The starting design is an antibody Fv, with a heavy chain (HC) and a light chain (LC), modelled against a putative DNA-damage-inducible protein from Aliivibrio.

Target sequence: MIYFPYILYKNVLVIYTVNCEVIMRIEMILNSALLPKNGTALIQQEMECRVWQRYPDARIRLRKGTSNHLEIYAPKNDKEAANKLIEEMFNDAEEWLYV

Starting design: VH: QVQLVQSGAEVKKPGSSVKVSCKASGYDITDNNIHWVRQAPGQGLEWIGYIDTEDDVTEYNQKFKDKATITADESTNTAYMELSSLRSEDTAVYYCARAILSRSYWGQGTLVTVSS VL: DIQMTQSPSTLSASVGDRVTITCSASSSISWLHWYQQKPGKAPKLLIYTVSKLESGVPARFSGSGSGTEFTLTISSLQPDDFATYYCHQTQSLPLTFGQGTKVEVK

Predicted starting complex, target first:
Amino acid sequence: MIYFPYILYKNVLVIYTVNCEVIMRIEMILNSALLPKNGTALIQQEMECRVWQRYPDARIRLRKGTSNHLEIYAPKNDKEAANKLIEEMFNDAEEWLYV
Amino acid sequence: QVQLVQSGAEVKKPGSSVKVSCKASGYDITDNNIHWVRQAPGQGLEWIGYIDTEDDVTEYNQKFKDKATITADESTNTAYMELSSLRSEDTAVYYCARAILSRSYWGQGTLVTVSS
Amino acid sequence: DIQMTQSPSTLSASVGDRVTITCSASSSISWLHWYQQKPGKAPKLLIYTVSKLESGVPARFSGSGSGTEFTLTISSLQPDDFATYYCHQTQSLPLTFGQGTKVEVK
Repeated sequence: MIYFPYILYKNVLVIYTVNCEVIMRIEMILNSALLPKNGTALIQQEMECRVWQRYPDARIRLRKGTSNHLEIYAPKNDKEAANKLIEEMFNDAEEWLYV
Repeated sequence: QVQLVQSGAEVKKPGSSVKVSCKASGYDITDNNIHWVRQAPGQGLEWIGYIDTEDDVTEYNQKFKDKATITADESTNTAYMELSSLRSEDTAVYYCARAILSRSYWGQGTLVTVSS
Repeated sequence: DIQMTQSPSTLSASVGDRVTITCSASSSISWLHWYQQKPGKAPKLLIYTVSKLESGVPARFSGSGSGTEFTLTISSLQPDDFATYYCHQTQSLPLTFGQGTKVEVK
């Protein structure tokens, strides 16, 4: 993306708003030993609800395994923000992950 | 009120087997996994394994894979753990626990004593 | 397997003391919990996910740490707090506990 302020002075906002956006990718492994009934689906749904409000194009993939693991592929500030959203989601688990 | 109530204490001879029960009330055992943990006298806690009663899946700590067998009966809302070929070092309190992510809820424990 | 090492193994303390127990993991974890156990009783969850207090646990208990090093702190020890404390990880199978720290009357 290239911006040319001189030739597009009144269009500076339009040109500068044409940015290469990095599409966020979130990949999570969930420890099967600790999941409640329908746990993967409930976690997927809640994560989509919270993450897509800010990152509507984010790709979210969950799978079961023998460990908990989270990878977020995004620029540093977006990675930190998404990490915080996911922490808050799990901190609120009693509200959306009922038995 | 969610509760896990375990069967009473057992005294067994070496070479025999024992089956400990863990009855759930206040929730359906298909909703959460049941884990088993042991504690030898004066010792710490050791994780044995778990059962996912919905999918009928079990996983064991490698240390116990030839010692313990974990099962469940959904119709009685009860999980079981059978210990085979008992030895004196199997003397311990055995707990069942309901686990959800970071949280857990424990039965009262069952003392299994193995002595000649 | 993730090994959990607690320090100290035994701690003598008086009512009112600040008590600190440490837990070291053999690899980096985020799913670290603390349990209290009294003789003849099942372990009781105190703190889950490093720093969150379980319902009904007094505010004098706190947890902190990240990576491989974690701490349980009792800000002002009460008579009810003489017990054995365990750290526990649910990061990966097999699930593991620390060896325990017995807090006893000085």

Nothing here is measured: structures and outcomes alike come from prediction. Numbering runs sequentially along each chain. Binder residues carry HC or LC, and residues without a prefix belong to the target.

The HC grips the target loop from S32 to K37, largely through its backbone. HC N33 hydrogen bonds to S32 and A33, HC H35 to A33, HC L101 to L34 and HC D31 to K37, while HC Y50 rests against A33. Salt bridges join HC D55 to K64 and HC R103 to the helix residue E94. LC CDR3 follows another loop, T66 to N68. Each design is built on and compared with the parent sequence, the best so far.

Design 1 changes Y to K at position 48 in the LC framework and L to T at position 93 in LC CDR3. It ranks higher and becomes the parent sequence. LC Y48 had no steady contact, whereas the positively charged lysine forms a salt bridge with E94. LC T93 gives up the leucine's packing against A33 and T66, but keeps the backbone pairing with T66 and adds a hydrogen bond to that backbone. Either substitution could be responsible.

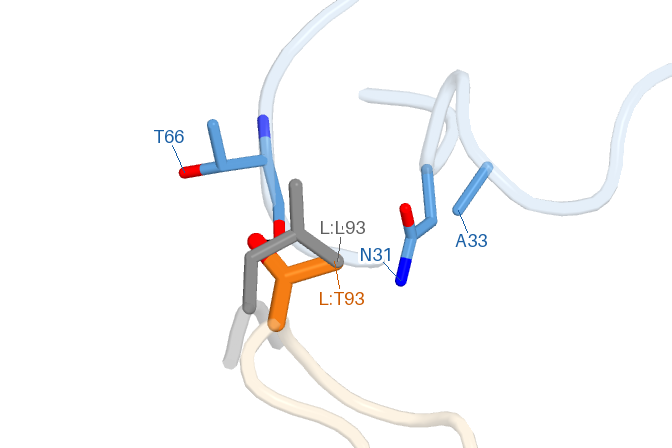
L to T at LC position 93 beside N31, A33 and T66, with the old side chain gray, the new one orange and target residues blue. Here and below, any dashes link polar atoms that lie close in one sampled model; a bond that most other predictions lack is treated as absent in the text.

Design 2 substitutes L to I at position 101 in HC CDR3, which is predicted to weaken binding. The leucine pairs with the L34 backbone and lies against F90 and L97. Isoleucine touches L34 and L97 but loses the backbone bond and F90, and the HC R103 salt bridge to E94 also goes. Branching nearer the backbone may fit poorly in this version of the loop.

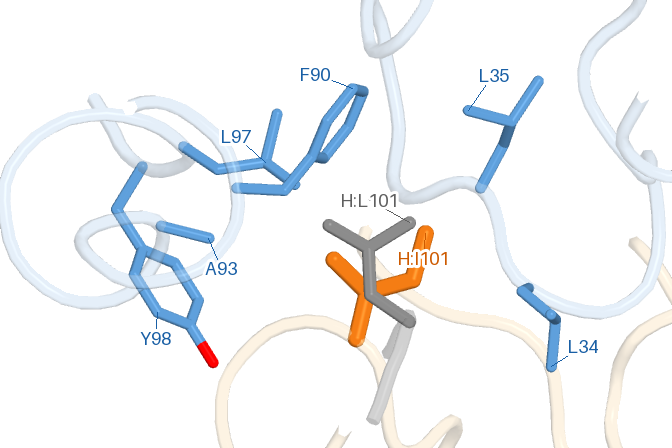
L to I at HC position 101, with L34, F90 and L97.

Design 3 combines L to I at HC position 101 with T to L at LC position 93, and ranks lower. Here the isoleucine keeps the L34 backbone bond and reaches L34, F90 and L97, so those contacts do not explain the drop. LC L93 trades the threonine's extra hydrogen bond for packing against T66, a possible cost.

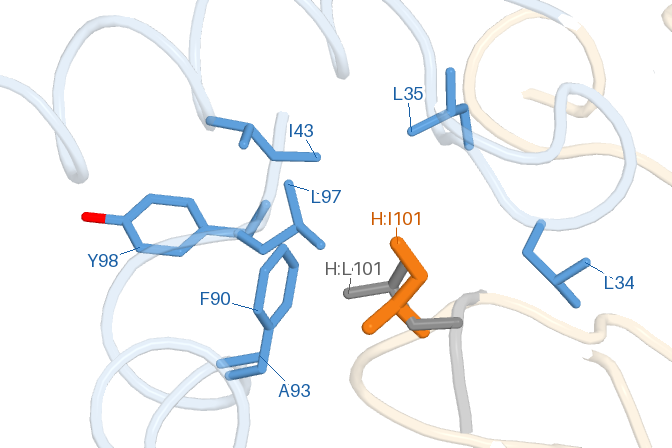
L to I at HC position 101, among L34, I43, F90 and L97.

Design 4 makes Y to D at position 50 in HC CDR2, L to I at HC position 101 and S to N at position 92 in LC CDR3. It ranks far lower. The model cannot place this Fv with confidence, so its contacts are unknown. In the parent sequence, HC Y50 covers A33 and LC S92 sits against S67. Putting a charge beside alanine's methyl group is one plausible penalty.

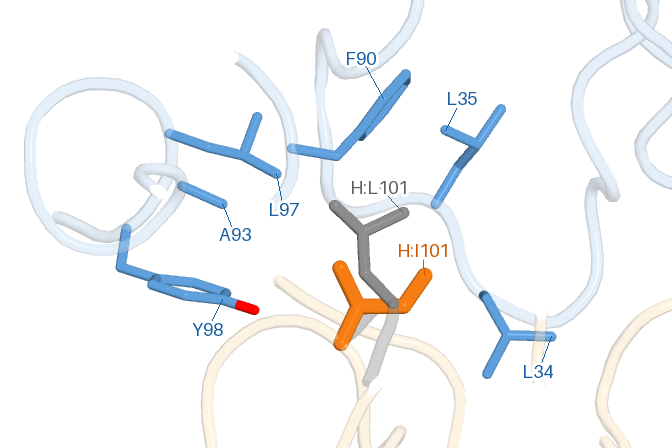
L to I at HC position 101, laid onto the earlier design's pose near L34, F90 and L97.

Design 5 rewrites HC CDR3 with A to L at position 99, I to T at position 100 and L to I at position 101. The set is predicted to strengthen binding and is carried forward. HC L99, like the alanine, only grazes the target. HC T100 keeps contact with P36 but lets go of Y98. HC I101 holds the L34 backbone bond and nestles among the hydrophobic L34, F90 and L97. HC S102 now meets A93 and E94, while HC R103 loses its salt bridge. Since isoleucine alone ranked lower, its value seems to depend on its neighbors.

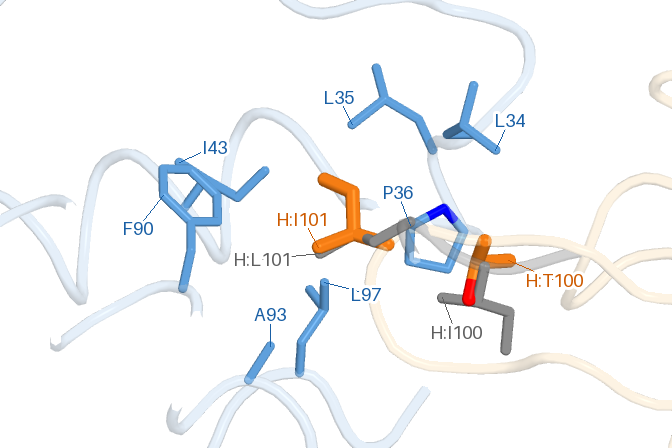
I to T at HC position 100 and L to I at 101, with L34, P36, F90 and L97.

Design 6 changes D to E at position 31 in HC CDR1. The rank is essentially unchanged, and the parent sequence stays. Both residues bond to K37 backbone to backbone, which needs no particular side chain. The longer glutamate also reaches V99, to no evident benefit.

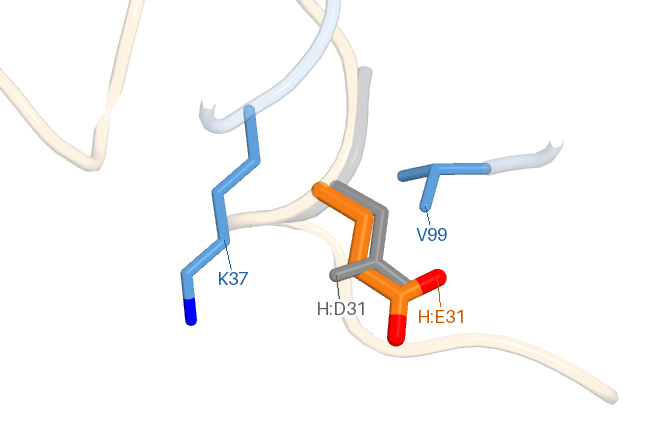
D to E at HC position 31, with K37 and V99.

Design 7 pairs Y to L at HC position 50 with S to D at position 102 in HC CDR3. Predicted binding weakens sharply. HC L50 still touches A33, though without the broad aromatic face. HC S102 lay against A93 and E94, and the aspartate instead brings a negative charge close to E94. Repulsion is a likely contributor, but cannot be separated from losing the tyrosine.

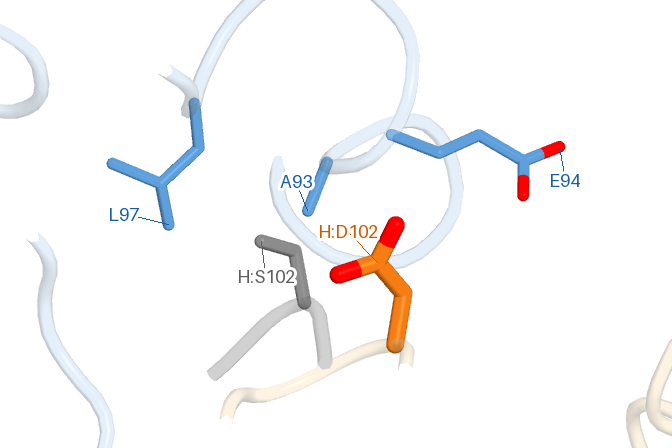
S to D at HC position 102, with A93, E94 and L97.

Design 8 carries E to H at position 54 in HC CDR2, S to K at HC position 102 and W to Q at position 31 in LC CDR1, and it ranks lower. The histidine lies against K37 as the glutamate did. HC K102 touches E94 without forming a salt bridge, and leaves A93. LC Q31 hydrogen bonds to N68, where the tryptophan covered both N68 and F90. HC I101 also loses F90 and its L34 backbone bond, suggesting a loosened hydrophobic center.

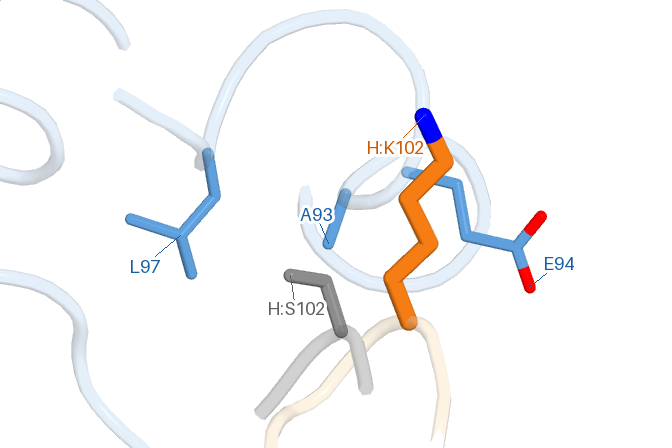
S to K at HC position 102, with A93, E94 and L97.

Design 9 has D to N at HC position 31, Y to R at HC position 50 and K to T at LC position 48. It ranks far below the parent sequence. HC N31 preserves the K37 backbone bond and HC R50 still meets A33, but LC T48 is short and uncharged, and the salt bridge to E94 disappears. HC I101 loses its L34 backbone bond and L97. New hydrogen bonds from HC N33 to L35 and HC T100 to E94 apparently do not compensate.

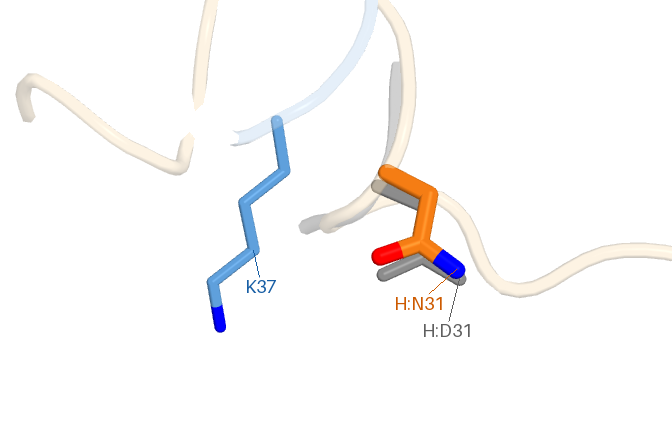
D to N at HC position 31, beside K37.

Design 10 makes I to L at HC position 101 and K to Q at position 52 in LC CDR2, and is predicted to weaken binding greatly. The leucine keeps L34 and F90 but leaves L97, and its backbone bonds to Y98 instead of L34. LC Q52 retains the lysine's contact with N91 and adds a hydrogen bond to its backbone. The rearranged HC CDR3 may be the cost, though removing a positive charge near the acidic helix could also matter.

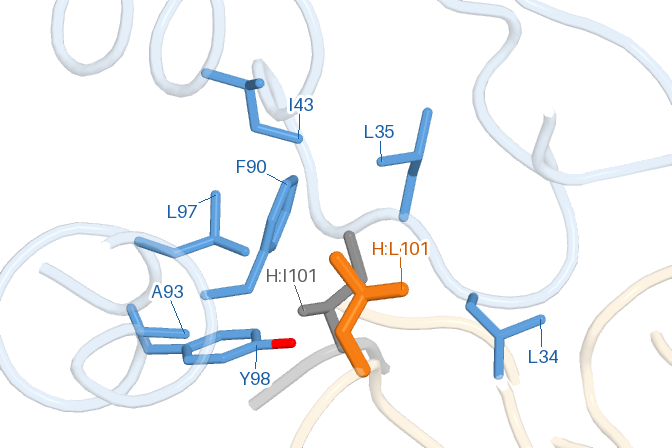
I to L at HC position 101, with L34, F90, L97 and Y98.

Design 11 substitutes N to Y at position 32 in HC CDR1. This is predicted to strengthen binding, and it becomes the parent sequence. The asparagine only brushed P36 and V99. Tyrosine lies against both and hydrogen bonds to the V99 backbone, probably because its ring suits these nonpolar residues while its hydroxyl offers a polar tip. HC D31 gains a salt bridge with K37, although the one between HC D55 and K64 is lost.

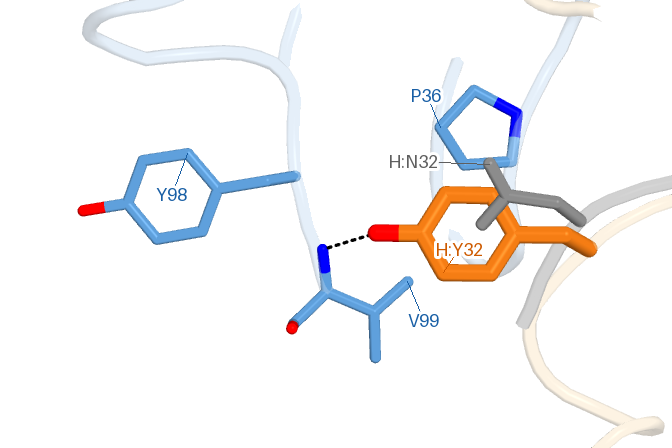
N to Y at HC position 32, with P36, Y98 and V99.

Design 12 reverts K to Y at LC position 48 and ranks lower. The lysine both lies along E94 and pairs with its charge, while tyrosine makes no lasting contact. Further away, HC D31 loses its K37 salt bridge and HC Y32 its V99 hydrogen bond. This lone substitution supports a contribution from the lysine in design 1.

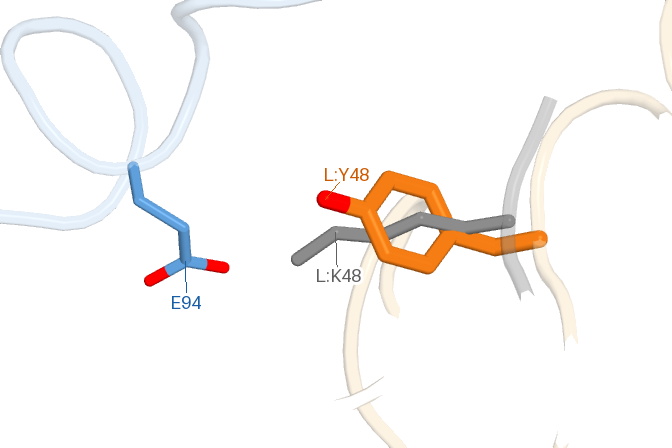
K to Y at LC position 48, beside E94.

Design 13 combines Y to N at HC position 32, E to A at position 54 in LC CDR2 and T to L at LC position 93. Predicted binding weakens. Alanine removes a negative charge near E94, which should be favorable in principle. However, HC N32 keeps only P36, LC L93 drops the extra hydrogen bond to T66, and HC I101 loses its L34 backbone bond. These losses may mask any relief.

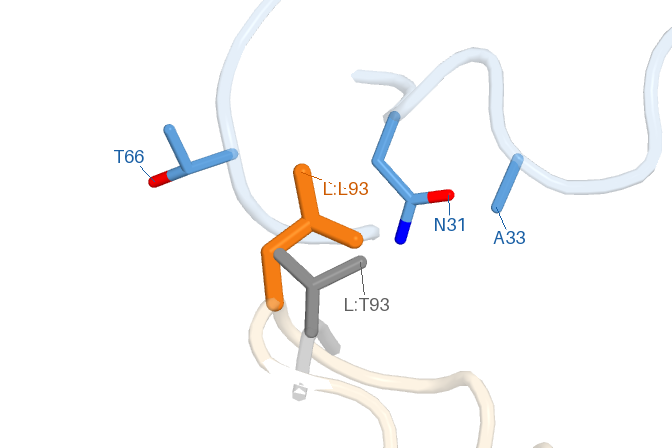
T to L at LC position 93, with N31, A33 and T66.

Design 14 makes Y to W at position 32, L to F at position 99 and S to T at position 102, all in the HC. It ranks much lower. The tryptophan spreads over L35, P36, L97 and Y98 but abandons V99. HC F99 still scarcely reaches the target, and HC T102 leaves A93 and E94 to hydrogen bond with Y98. The L34 backbone bond and K37 salt bridge both go, so the added bulk may be displacing the loops.

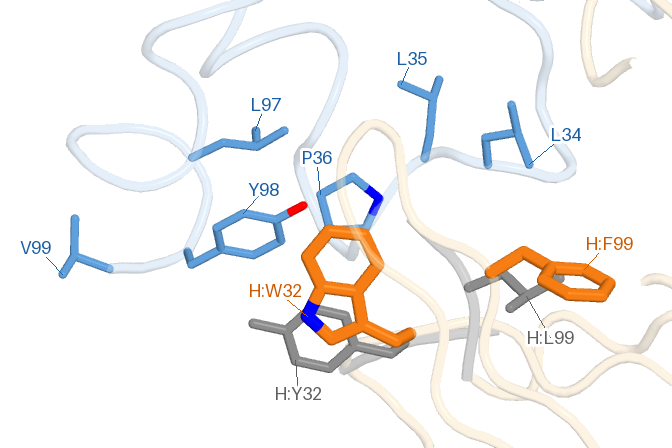
Y to W at HC position 32 and L to F at 99, with L34, P36, Y98 and V99.

Design 15 carries D to E at HC position 31, T to V at HC position 100 and W to M at LC position 31. A large weakening of binding is predicted. HC E31 keeps the K37 backbone bond but not the salt bridge. HC V100, like the threonine, only skims L34. LC M31 hardly reaches N68 and misses F90, and LC T49 loses its hydrogen bond to N91. Removing the broad tryptophan ring is a plausible cause, though it is never tested alone.

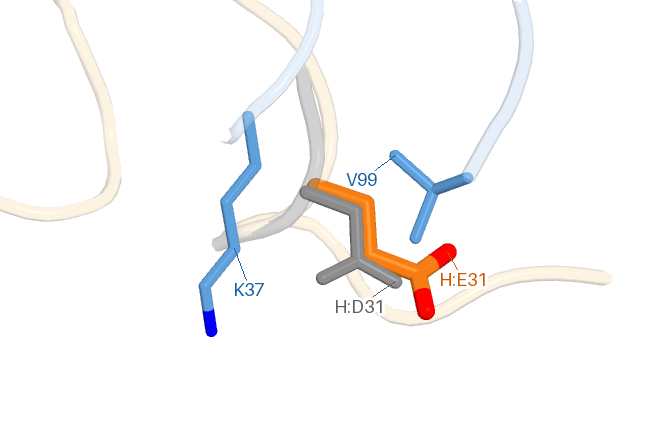
D to E at HC position 31, with K37 and V99.

Design 16 pairs Y to L at HC position 32 with T to L at LC position 93, and ranks lower. HC L32 has no stable contact where tyrosine held P36 and V99, and HC D31 loses its K37 backbone bond. LC L93 again exchanges a hydrogen bond for packing, here against A33 and T66. Hydrophobicity alone seems insufficient to replace the tyrosine.

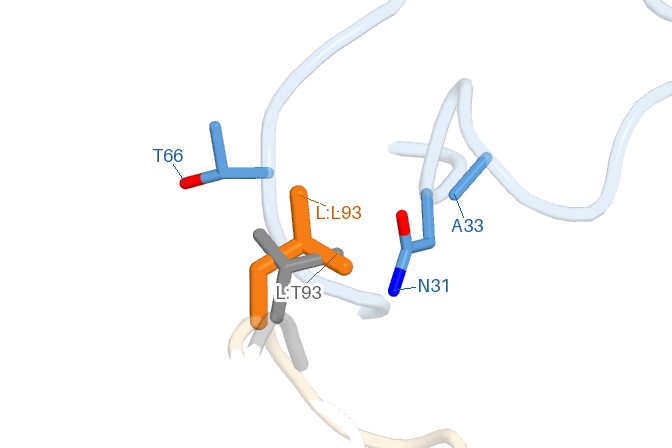
T to L at LC position 93, near N31, A33 and T66.

Design 17 changes S to Q at LC position 92, which is predicted to weaken binding sharply. Both side chains sit against S67, so the contacts do not explain the drop. This part of LC CDR3 may simply need a small residue.

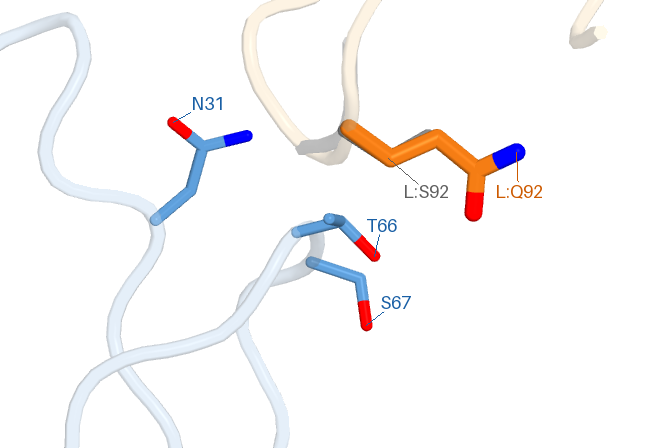
S to Q at LC position 92, with N31, T66 and S67.

The best overall is design 11, which ranks far higher than the start and has a confidently predicted interface. It carries HC Y32, L99, T100 and I101, and LC K48 and T93.

Final sequence: VH: QVQLVQSGAEVKKPGSSVKVSCKASGYDITDYNIHWVRQAPGQGLEWIGYIDTEDDVTEYNQKFKDKATITADESTNTAYMELSSLRSEDTAVYYCARLTISRSYWGQGTLVTVSS VL: DIQMTQSPSTLSASVGDRVTITCSASSSISWLHWYQQKPGKAPKLLIKTVSKLESGVPARFSGSGSGTEFTLTISSLQPDDFATYYCHQTQSTPLTFGQGTKVEVK

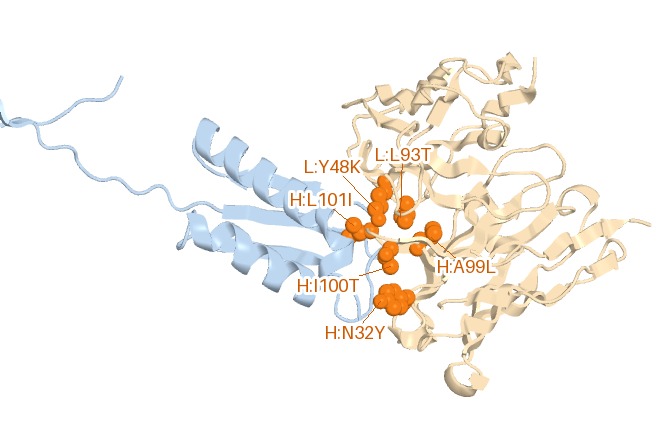
The final complex, with the target pale blue, the binder pale orange and side chains that differ from the start as orange spheres.

The predictions favor a binder that hydrogen bonds along the backbone of both target loops, using HC D31, N33, H35 and I101 for S32 to K37, and LC T90, Q91 and T93 for T66 to N68. Among side chains, the clearest preferences are tyrosine at HC position 32 for P36 and V99, lysine at LC position 48 for E94, and a small serine at LC position 92. The patch of L34, F90 and L97 suits an aliphatic residue at HC position 101, with isoleucine favored alongside HC L99 and T100.

With less certainty, because they were changed only in combination, the predictions favor keeping the aromatic HC Y50 and LC W31, the small neutral HC S102 and the polar LC T93. They argue against adding negative charge beside E94, enlarging HC positions 32 and 99 together, or gaining peripheral contacts at the expense of the L34 backbone bond.